# Editing a minibinder against a PadR family regulator

The target is a PadR family transcriptional regulator from Salinirubellus salinus, and the sequence used here may cover only one domain of it.

Target sequence: MHNLSSFQRDLLITVAGMGPISGTEIKDHIEERWGEEVNHSRLYPNLEDLAMMNLIRINKNTGGRHNHYSVMPMGERNITSYREWESNHLDEEEDAEREENDEIE

The starting design is an 89-residue minibinder.

Starting sequence: NPGALPPRPGETPEQTRERNRERRIQVDTHIKTADKAIAELAAAEKAKTDEPADVVVQKTIDKYFPIFEPGVRKEVEAEVAADEAAAAQ

The predicted pose of the binder on its target:
């Protein structure tokens, strides 16, 4: 399965932007951003699924009490590909805006 | 088991427990396999530098896992070819 759920994509972006990061920190940031609780039975299975897809790494070899999560190179590529898809369909004006600014200047 | 899945409709508690046991084995096997490969490669790299261990681990991931990103492989192949050409002069 190459497609991510909306929740999984938000987890992946959070890990990529803030990693290395603990599960508790991920939970806190998502809850703060969206103003709703995220329970453990939703959070951790989805992080494990992302790891099984090789998009993130779960580091259990730390000396700490909590797992840490970091993005893998394939996870970075997945994010970049999704952003490119968005630009091609939603933000098509980036190149046109650049050309317009050149004409004005 | 923070990754435990909730029961499916129609599942007995024993069936839920067995499904979660199988998932735990699968997930932990994946994590330990990746950790072992990264640790072995990073140990070899750490012997060559005084950089902090966490920096060496990240460089190891970047160096040895790009094979899952075809564009990166092509970029590295071009860089190696350029280095070889420069050394031949």
């Amino acid at each position: 399965m190459h497609n991510l759920s909306s929740f999984q994509r938000d987890l992946l972006i959070t890990v990529a932007g803030m990693g290395p990061i603990s599960g508790t920190e991920i939970k806190d940031h998502i809850e703060e951003r969206w103003g709703e609780e995220v329970n453990h039975s939703r959070l951790y299975p989805n992080l494990e699924d992302l790891a099984m897809m090789n998009l993130i790494r779960i580091n259990k070899n730390t000396g700490g009490r909590h797992n840490h999560y970091s993005v893998m190179p394939m996870g970075e590529r997945n994010i970049t590909s999704y952003r490119e898809w968005e630009s091609n369909h939603l933000d098509e004006e980036e190149d046109a805006e650049r050309e317009e600014n050149d004409e004005i200047e | 088991n923070p990754g435990a899945l909730p029961p499916r409709p129609g599942e007995t508690p024993e069936q839920t427990r067995e499904r979660n046991r199988e998932r735990r084995i699968q997930v932990d096997t994946h994590i330990k396999t990746a950790d072992k490969a990264i640790a072995e490669l990073a140990a070899a790299e750490k012997a060559k530098t005084d950089e902090p261990a966490d920096v060496v681990v990240q460089k190891t991931i970047d160096k040895y896992f790009p094979i899952f990103e075809p564009g990166v492989r092509k970029e590295v192949e071009a860089e190696v070819a350029a280095d070889e050409a420069a050394a031949a002069q």

The site on the target spans helical residues such as Tyr44, Pro45, Glu48, Asp49, Met52, Pro73, Met74 and Arg77, the strand residues Arg57 and Ile58, and the loop residues Asn54, Lys60, Asn61 and Met72. The binder faces it with two helices and an N-terminal loop. All structures and binding effects here are computed, not measured, and could be mistaken.

Each mutant is made from the current lead, the best design so far, and compared with it.

## 1. Glutamate at binder position 61

The predicted binding call for glutamate in place of Ile61 is a large loss. From the binder's second helix, isoleucine packs against the target's Met72 and Pro73, whereas the mutant has no reliable modelled pose. A carboxylate is costly to strip of water, and these nonpolar neighbours probably offer it nothing in return. Ile61 stays.

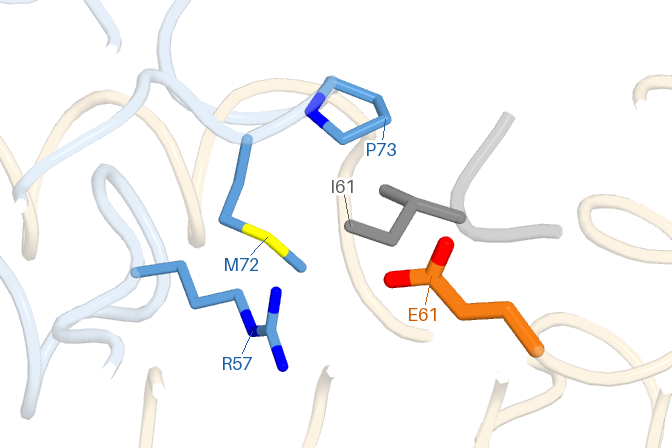
Glutamate in place of Ile61, overlaid on the lead's pose near the target's Arg57, Met72 and Pro73, with the old side chain gray, the new one orange and target residues blue. In every panel, a dashed line is a polar contact in that particular model; the description keeps to bonds found in a majority of the models.

## 2. Phenylalanine at binder position 69

Relative to the current lead, phenylalanine in place of Glu69 is predicted to strongly disfavor complex formation. This second-helix glutamate only grazes the target's Met74 and Arg77, yet the mutant cannot be placed on the target with confidence. Such faint contacts do not explain so large an effect. The edit is dropped.

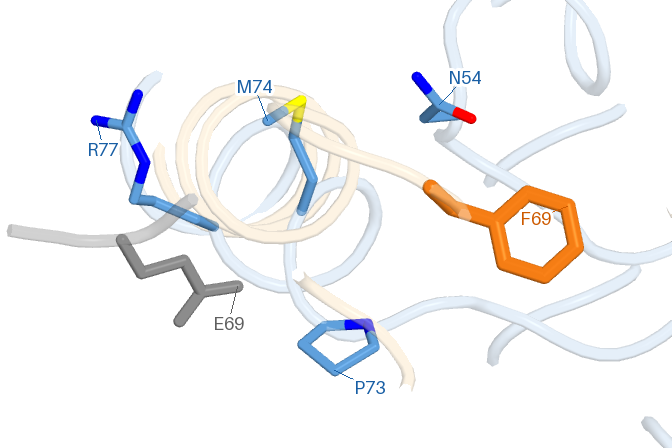
Phenylalanine in place of Glu69, overlaid on the lead's pose near the target's Asn54, Pro73, Met74 and Arg77.

## 3. Glutamate at binder position 23

Glutamate in place of Arg23 leaves the design a much weaker binder in the prediction. The arginine, in the first helix, forms salt bridges with the target's Glu48 and Asp49 and a hydrogen bond to the backbone of its Pro45. No dependable pose emerges for the mutant. Glutamate can supply none of these interactions and would likely be repelled by the acidic pair, so Arg23 is kept.

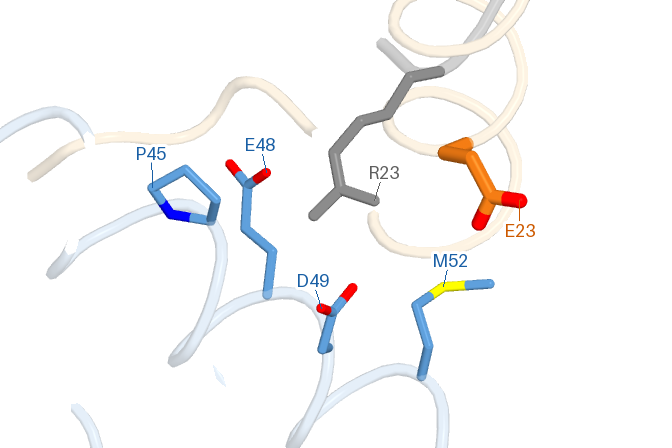
Glutamate in place of Arg23, overlaid on the lead's pose beside the target's Pro45, Glu48, Asp49 and Met52.

## 4. Histidine at binder position 62

The computed call for histidine in place of Asp62 is a large loss. The aspartate sits in the second helix and just brushes the target's Pro73, while the mutant's placement is uncertain. The edit removes a charge and adds a ring, but the contacts do not show why either should matter. The current lead is unchanged.

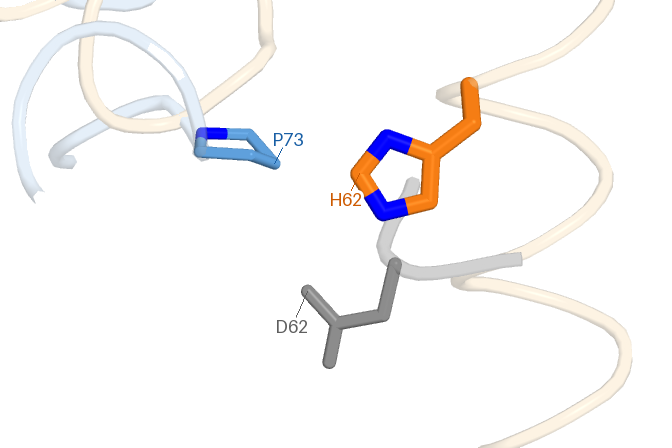
Histidine in place of Asp62, overlaid on the lead's pose near the target's Pro73.

## 5. Glutamine at binder position 23

Glutamine in place of Arg23 seems, in the model, to strongly disfavor complex formation, and no reliable pose is found. Glutamine can donate hydrogen bonds, but it is shorter than arginine and has no charge to pair with the target's Glu48 and Asp49. Since a neutral residue also fares badly, repulsion is unlikely to be the whole story for glutamate. Arg23 remains.

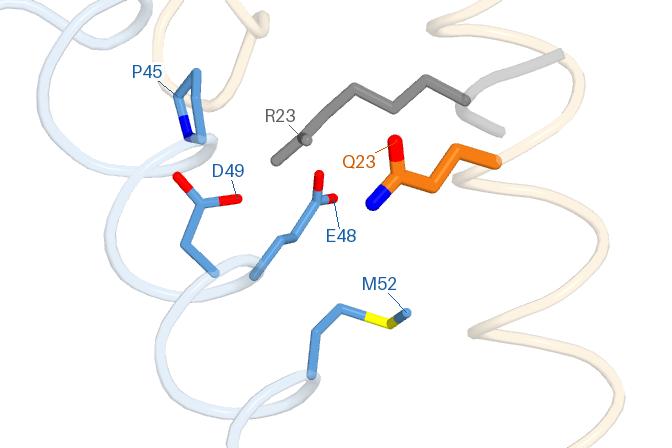
Glutamine in place of Arg23, overlaid on the lead's pose beside the target's Pro45, Glu48, Asp49 and Met52.

## 6. Methionine at binder position 34

Methionine in place of Ala34 is predicted to make the design a stronger binder. Alanine at this first-helix position has no consistent contact with the target, whereas methionine packs against the target's Met72. The longer, flexible side chain plausibly helps by covering nonpolar surface that a methyl group cannot reach. This mutant becomes the current lead.

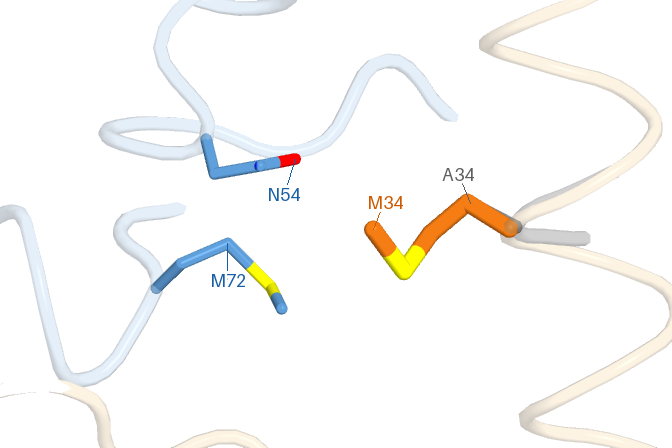
Methionine in place of Ala34, with the target's Asn54 and Met72.

## 7. Methionine at binder position 23 and tyrosine at 38

For methionine in place of Arg23 together with tyrosine in place of Ile38, the predicted call is a large loss. The mutant gives up the arginine's bonds to the target's Pro45, Glu48 and Asp49, and puts a bulky ring where the first-helix isoleucine packs on the target's Arg57. Its pose cannot be modelled with confidence. Earlier mutants make position 23 a suspect, but this one cannot separate the two edits. Neither is kept.

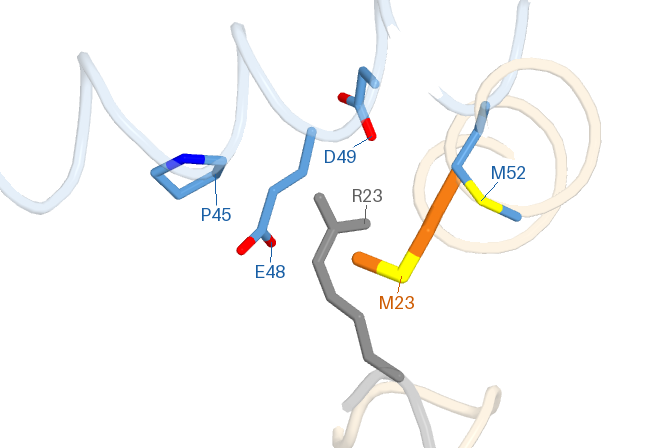
Methionine in place of Arg23, overlaid on the lead's pose beside the target's Pro45, Glu48, Asp49 and Met52.

## 8. Threonine at binder position 31 and tyrosine at 68

Relative to the current lead, threonine in place of Ile31 with tyrosine in place of Phe68 is predicted to favor complex formation. In the first helix, the smaller, more polar threonine packs on the target's Ile58 and Lys60 just as isoleucine does. In the second, Phe68 only skims the target's Arg77, and tyrosine has no consistent contact.

The binder also shifts. Its Ile38 now packs on the target's Met72, its Val57 packs on the target's Pro73, and its Asp54 forms a salt bridge with the target's Arg77. In exchange it loses the salt bridge from Arg24 to the target's Glu48, the hydrogen bond from His30 to the backbone of the target's Ala51, and the packing of Met34 on the target's Met72. The predicted gain may come from this reseating, and neither edit can be credited alone. Both are carried forward.

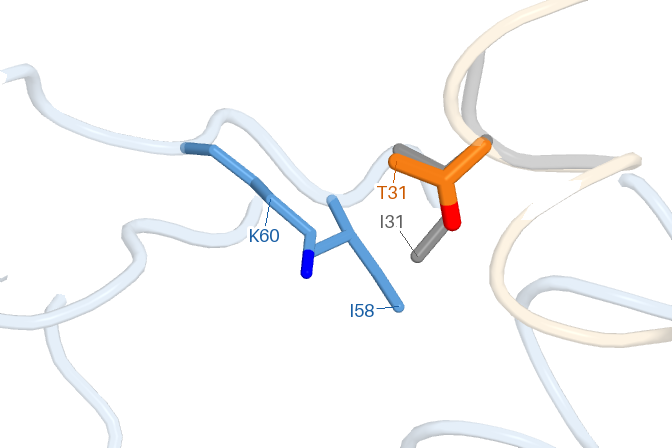
Threonine in place of Ile31, with the target's Ile58 and Lys60.

## 9. Methionine at binder position 23

Methionine in place of Arg23, this time alone, leaves a much weaker predicted binder, with no trustworthy pose. Methionine offers length but cannot replace the salt bridges to the target's Glu48 and Asp49 or the hydrogen bond to its Pro45 backbone. Acidic, neutral polar and nonpolar replacements all fare badly, which suggests that the site depends on arginine's charged tip. Arg23 stays.

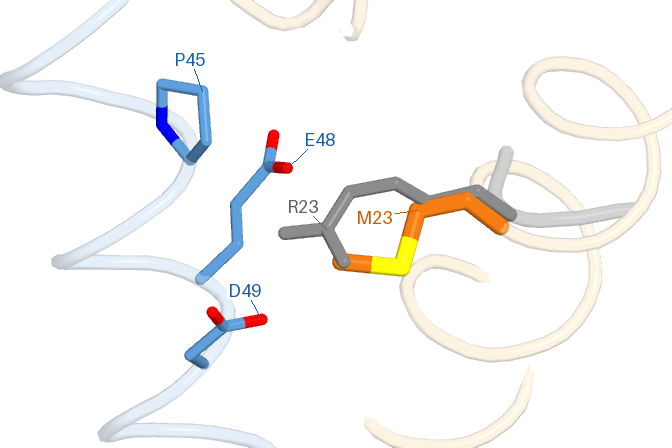
Methionine in place of Arg23, overlaid on the lead's pose beside the target's Pro45, Glu48 and Asp49.

## 10. Proline at binder position 54

The modelled binding call for proline in place of Asp54 is a large loss. Early in the second helix, aspartate packs on the target's Pro73 and pairs with its Arg77, while proline makes no lasting contact.

The pose shifts as well. The binder's Met34 and Ile61 pick up the target's Met72, and Ile61 also reaches its Pro73. However, the binder's Thr31, Ile38 and Val57 lose their packing on the target's Ile58, Met72 and Pro73, respectively. The missing charge and proline's rigid backbone may both contribute. The edit is dropped.

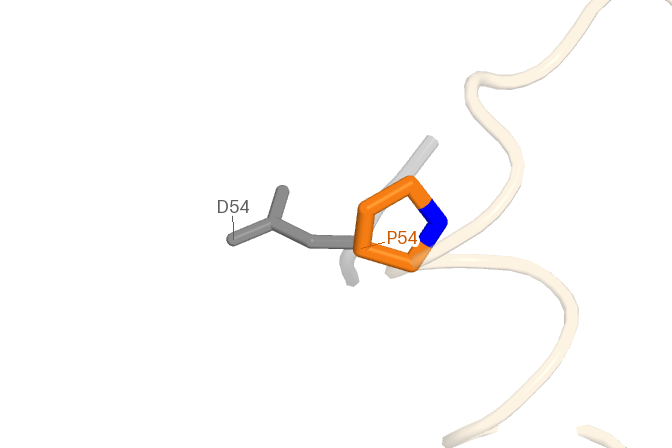
Proline in place of Asp54, with the previous binder overlaid on the mutant's pose and no target residue close enough to draw.

## 11. Phenylalanine at binder position 27

Phenylalanine in place of Val27 is predicted to strongly disfavor complex formation. Valine, in the first helix, packs on the target's Glu48 and Met52. The ring keeps both contacts and adds the target's Ile58, but the binder moves.

The binder's Arg24 regains the target's Glu48, and its Ile61 packs on the target's Met72 and Pro73. Meanwhile its Thr31, Ile38 and Asp54 let go of the target's Ile58, Met72 and Arg77, respectively. The ring is probably too large for this seat, winning a local contact at the expense of the wider fit. Val27 is kept.

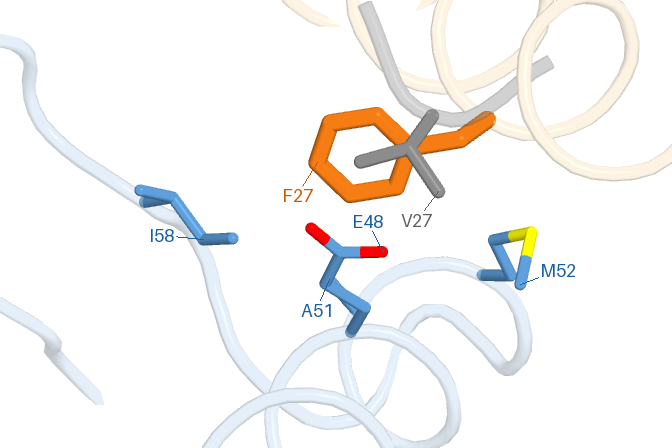
Phenylalanine in place of Val27, with the target's Glu48, Ala51, Met52 and Ile58.

## 12. Glutamate at binder position 28

Glutamate in place of Asp28 leaves about an equally good binder in the prediction. The first-helix aspartate forms a salt bridge with the target's Lys60, whereas the longer glutamate holds no regular contact. That bridge apparently adds little, perhaps because water competes for both charges. The current lead stands.

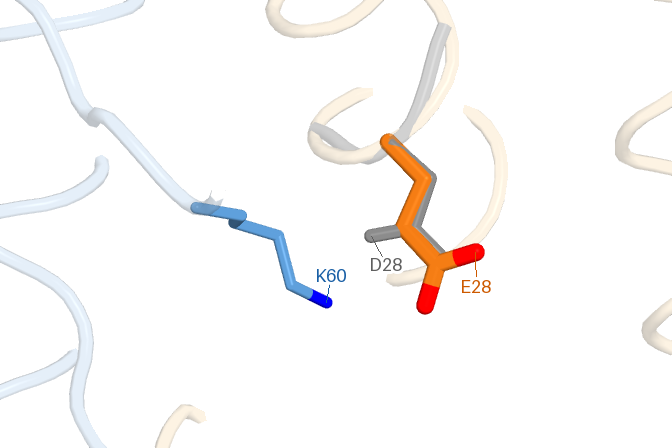
Glutamate in place of Asp28, with the target's Lys60.

## 13. Glutamate at binder position 39

The predicted call for glutamate in place of Ala39 is essentially no change. Neither side chain at this first-helix position engages the target consistently, which may be why a charge is tolerated. Elsewhere, the binder's His30 regains its hydrogen bond to the backbone of the target's Ala51, and its Asp54 loses the bridge to the target's Arg77. The edit is not adopted.

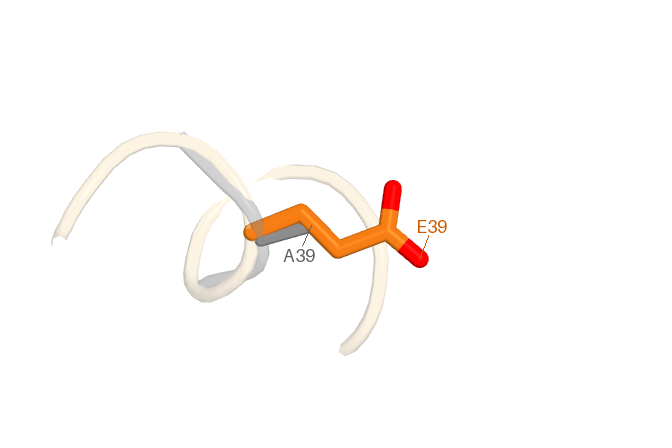
Glutamate in place of Ala39, with no target residue close enough to draw.

## 14. Valine at binder position 33

Relative to the current lead, valine in place of Thr33 seems to favor complex formation in the model. The edit swaps a hydroxyl for a methyl group in the first helix, and neither residue has a persistent target contact. Elsewhere, the binder's Met34 again packs on the target's Met72, and its Ala53 packs on the target's Pro73. The effect is presumably indirect, perhaps through how the binder's helices settle. This mutant becomes the current lead.

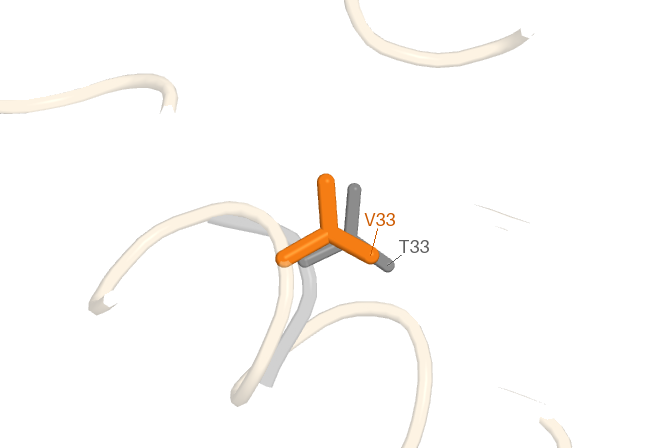
Valine in place of Thr33, with no target residue close enough to draw.

## 15. Glutamate at binder position 54

Glutamate in place of Asp54 is expected to leave the binder about as good as before. In the current lead, aspartate packs on the target's Pro73, Met74 and Arg77 and forms a salt bridge with that arginine. Glutamate retains the bridge and the Met74 contact. Set beside proline, this suggests that an acid suits the position and its exact length matters little. Asp54 stays.

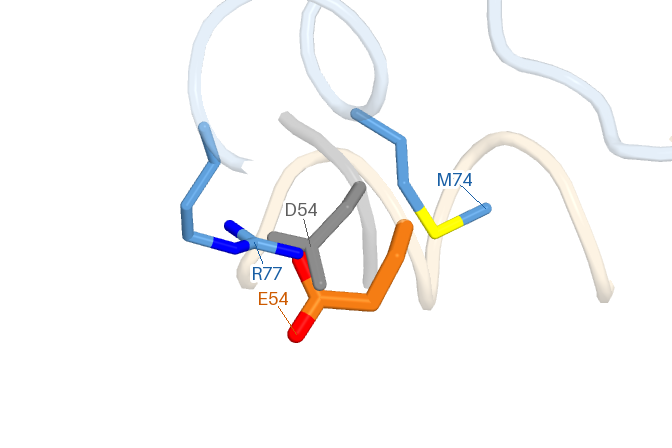
Glutamate in place of Asp54, with the previous binder overlaid on the mutant's pose near the target's Met74 and Arg77.

## 16. Glycine at binder position 27

The computed binding call for glycine in place of Val27 is a large loss. Valine's packing on the target's Glu48 and Met52 dwindles to a faint touch on Met52, and the binder adopts a different pose. Glycine likely leaves a gap and may also loosen the helix. Together with phenylalanine, it points to a need for a medium-sized side chain. The edit is dropped.

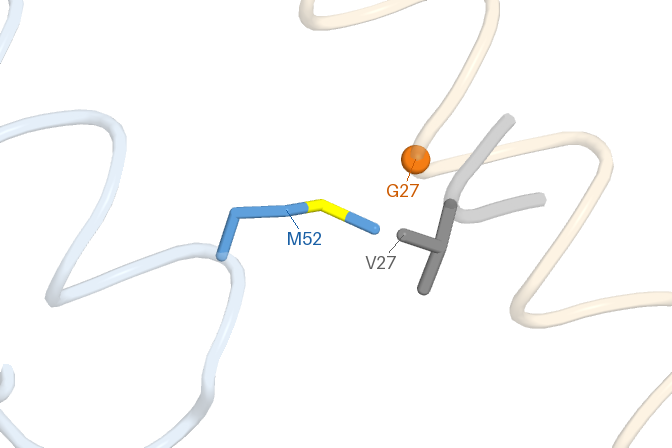
Glycine in place of Val27, with the previous binder overlaid on the mutant's pose near the target's Met52.

## The final design

The best design is mutant 14, which carries threonine in place of Ile31, valine in place of Thr33, methionine in place of Ala34 and tyrosine in place of Phe68. It is predicted to bind far better than the starting design, with a confidently modelled interface.

Final sequence: NPGALPPRPGETPEQTRERNRERRIQVDTHTKVMDKAIAELAAAEKAKTDEPADVVVQKTIDKYFPIYEPGVRKEVEAEVAADEAAAAQ

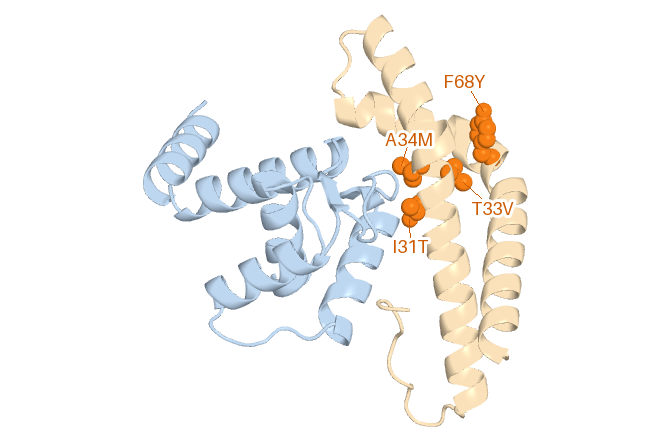
The whole final complex, with the target pale blue, the binder pale orange and the side chains that differ from the start as orange spheres.

## What this target wants from a binder

The predictions favor arginine at binder position 23, facing the target's Glu48, Asp49 and Pro45 backbone, and a compact nonpolar residue such as valine at 27, against the target's Glu48 and Met52. They favor methionine at 34 to reach the target's Met72, and an acid at 54 near the target's Met74 and Arg77. Isoleucine is preferred to glutamate at 61, where it finally packs on the target's Asn54. Valine at 33 appears to help indirectly, while Thr31 and Tyr68 are supported only as a pair.

The binder's Pro2, Leu5, His30, Asp35, Ala53 and Val57 also contact the target, but their preferences are untested. Binder positions 28 and 39 tolerate glutamate.

The predictions argue against replacing Arg23, against phenylalanine or glycine at 27, and against proline at 54 or glutamate at 61. They also disfavor histidine at 62 and phenylalanine at 69, so a residue with little target contact is not necessarily free to change.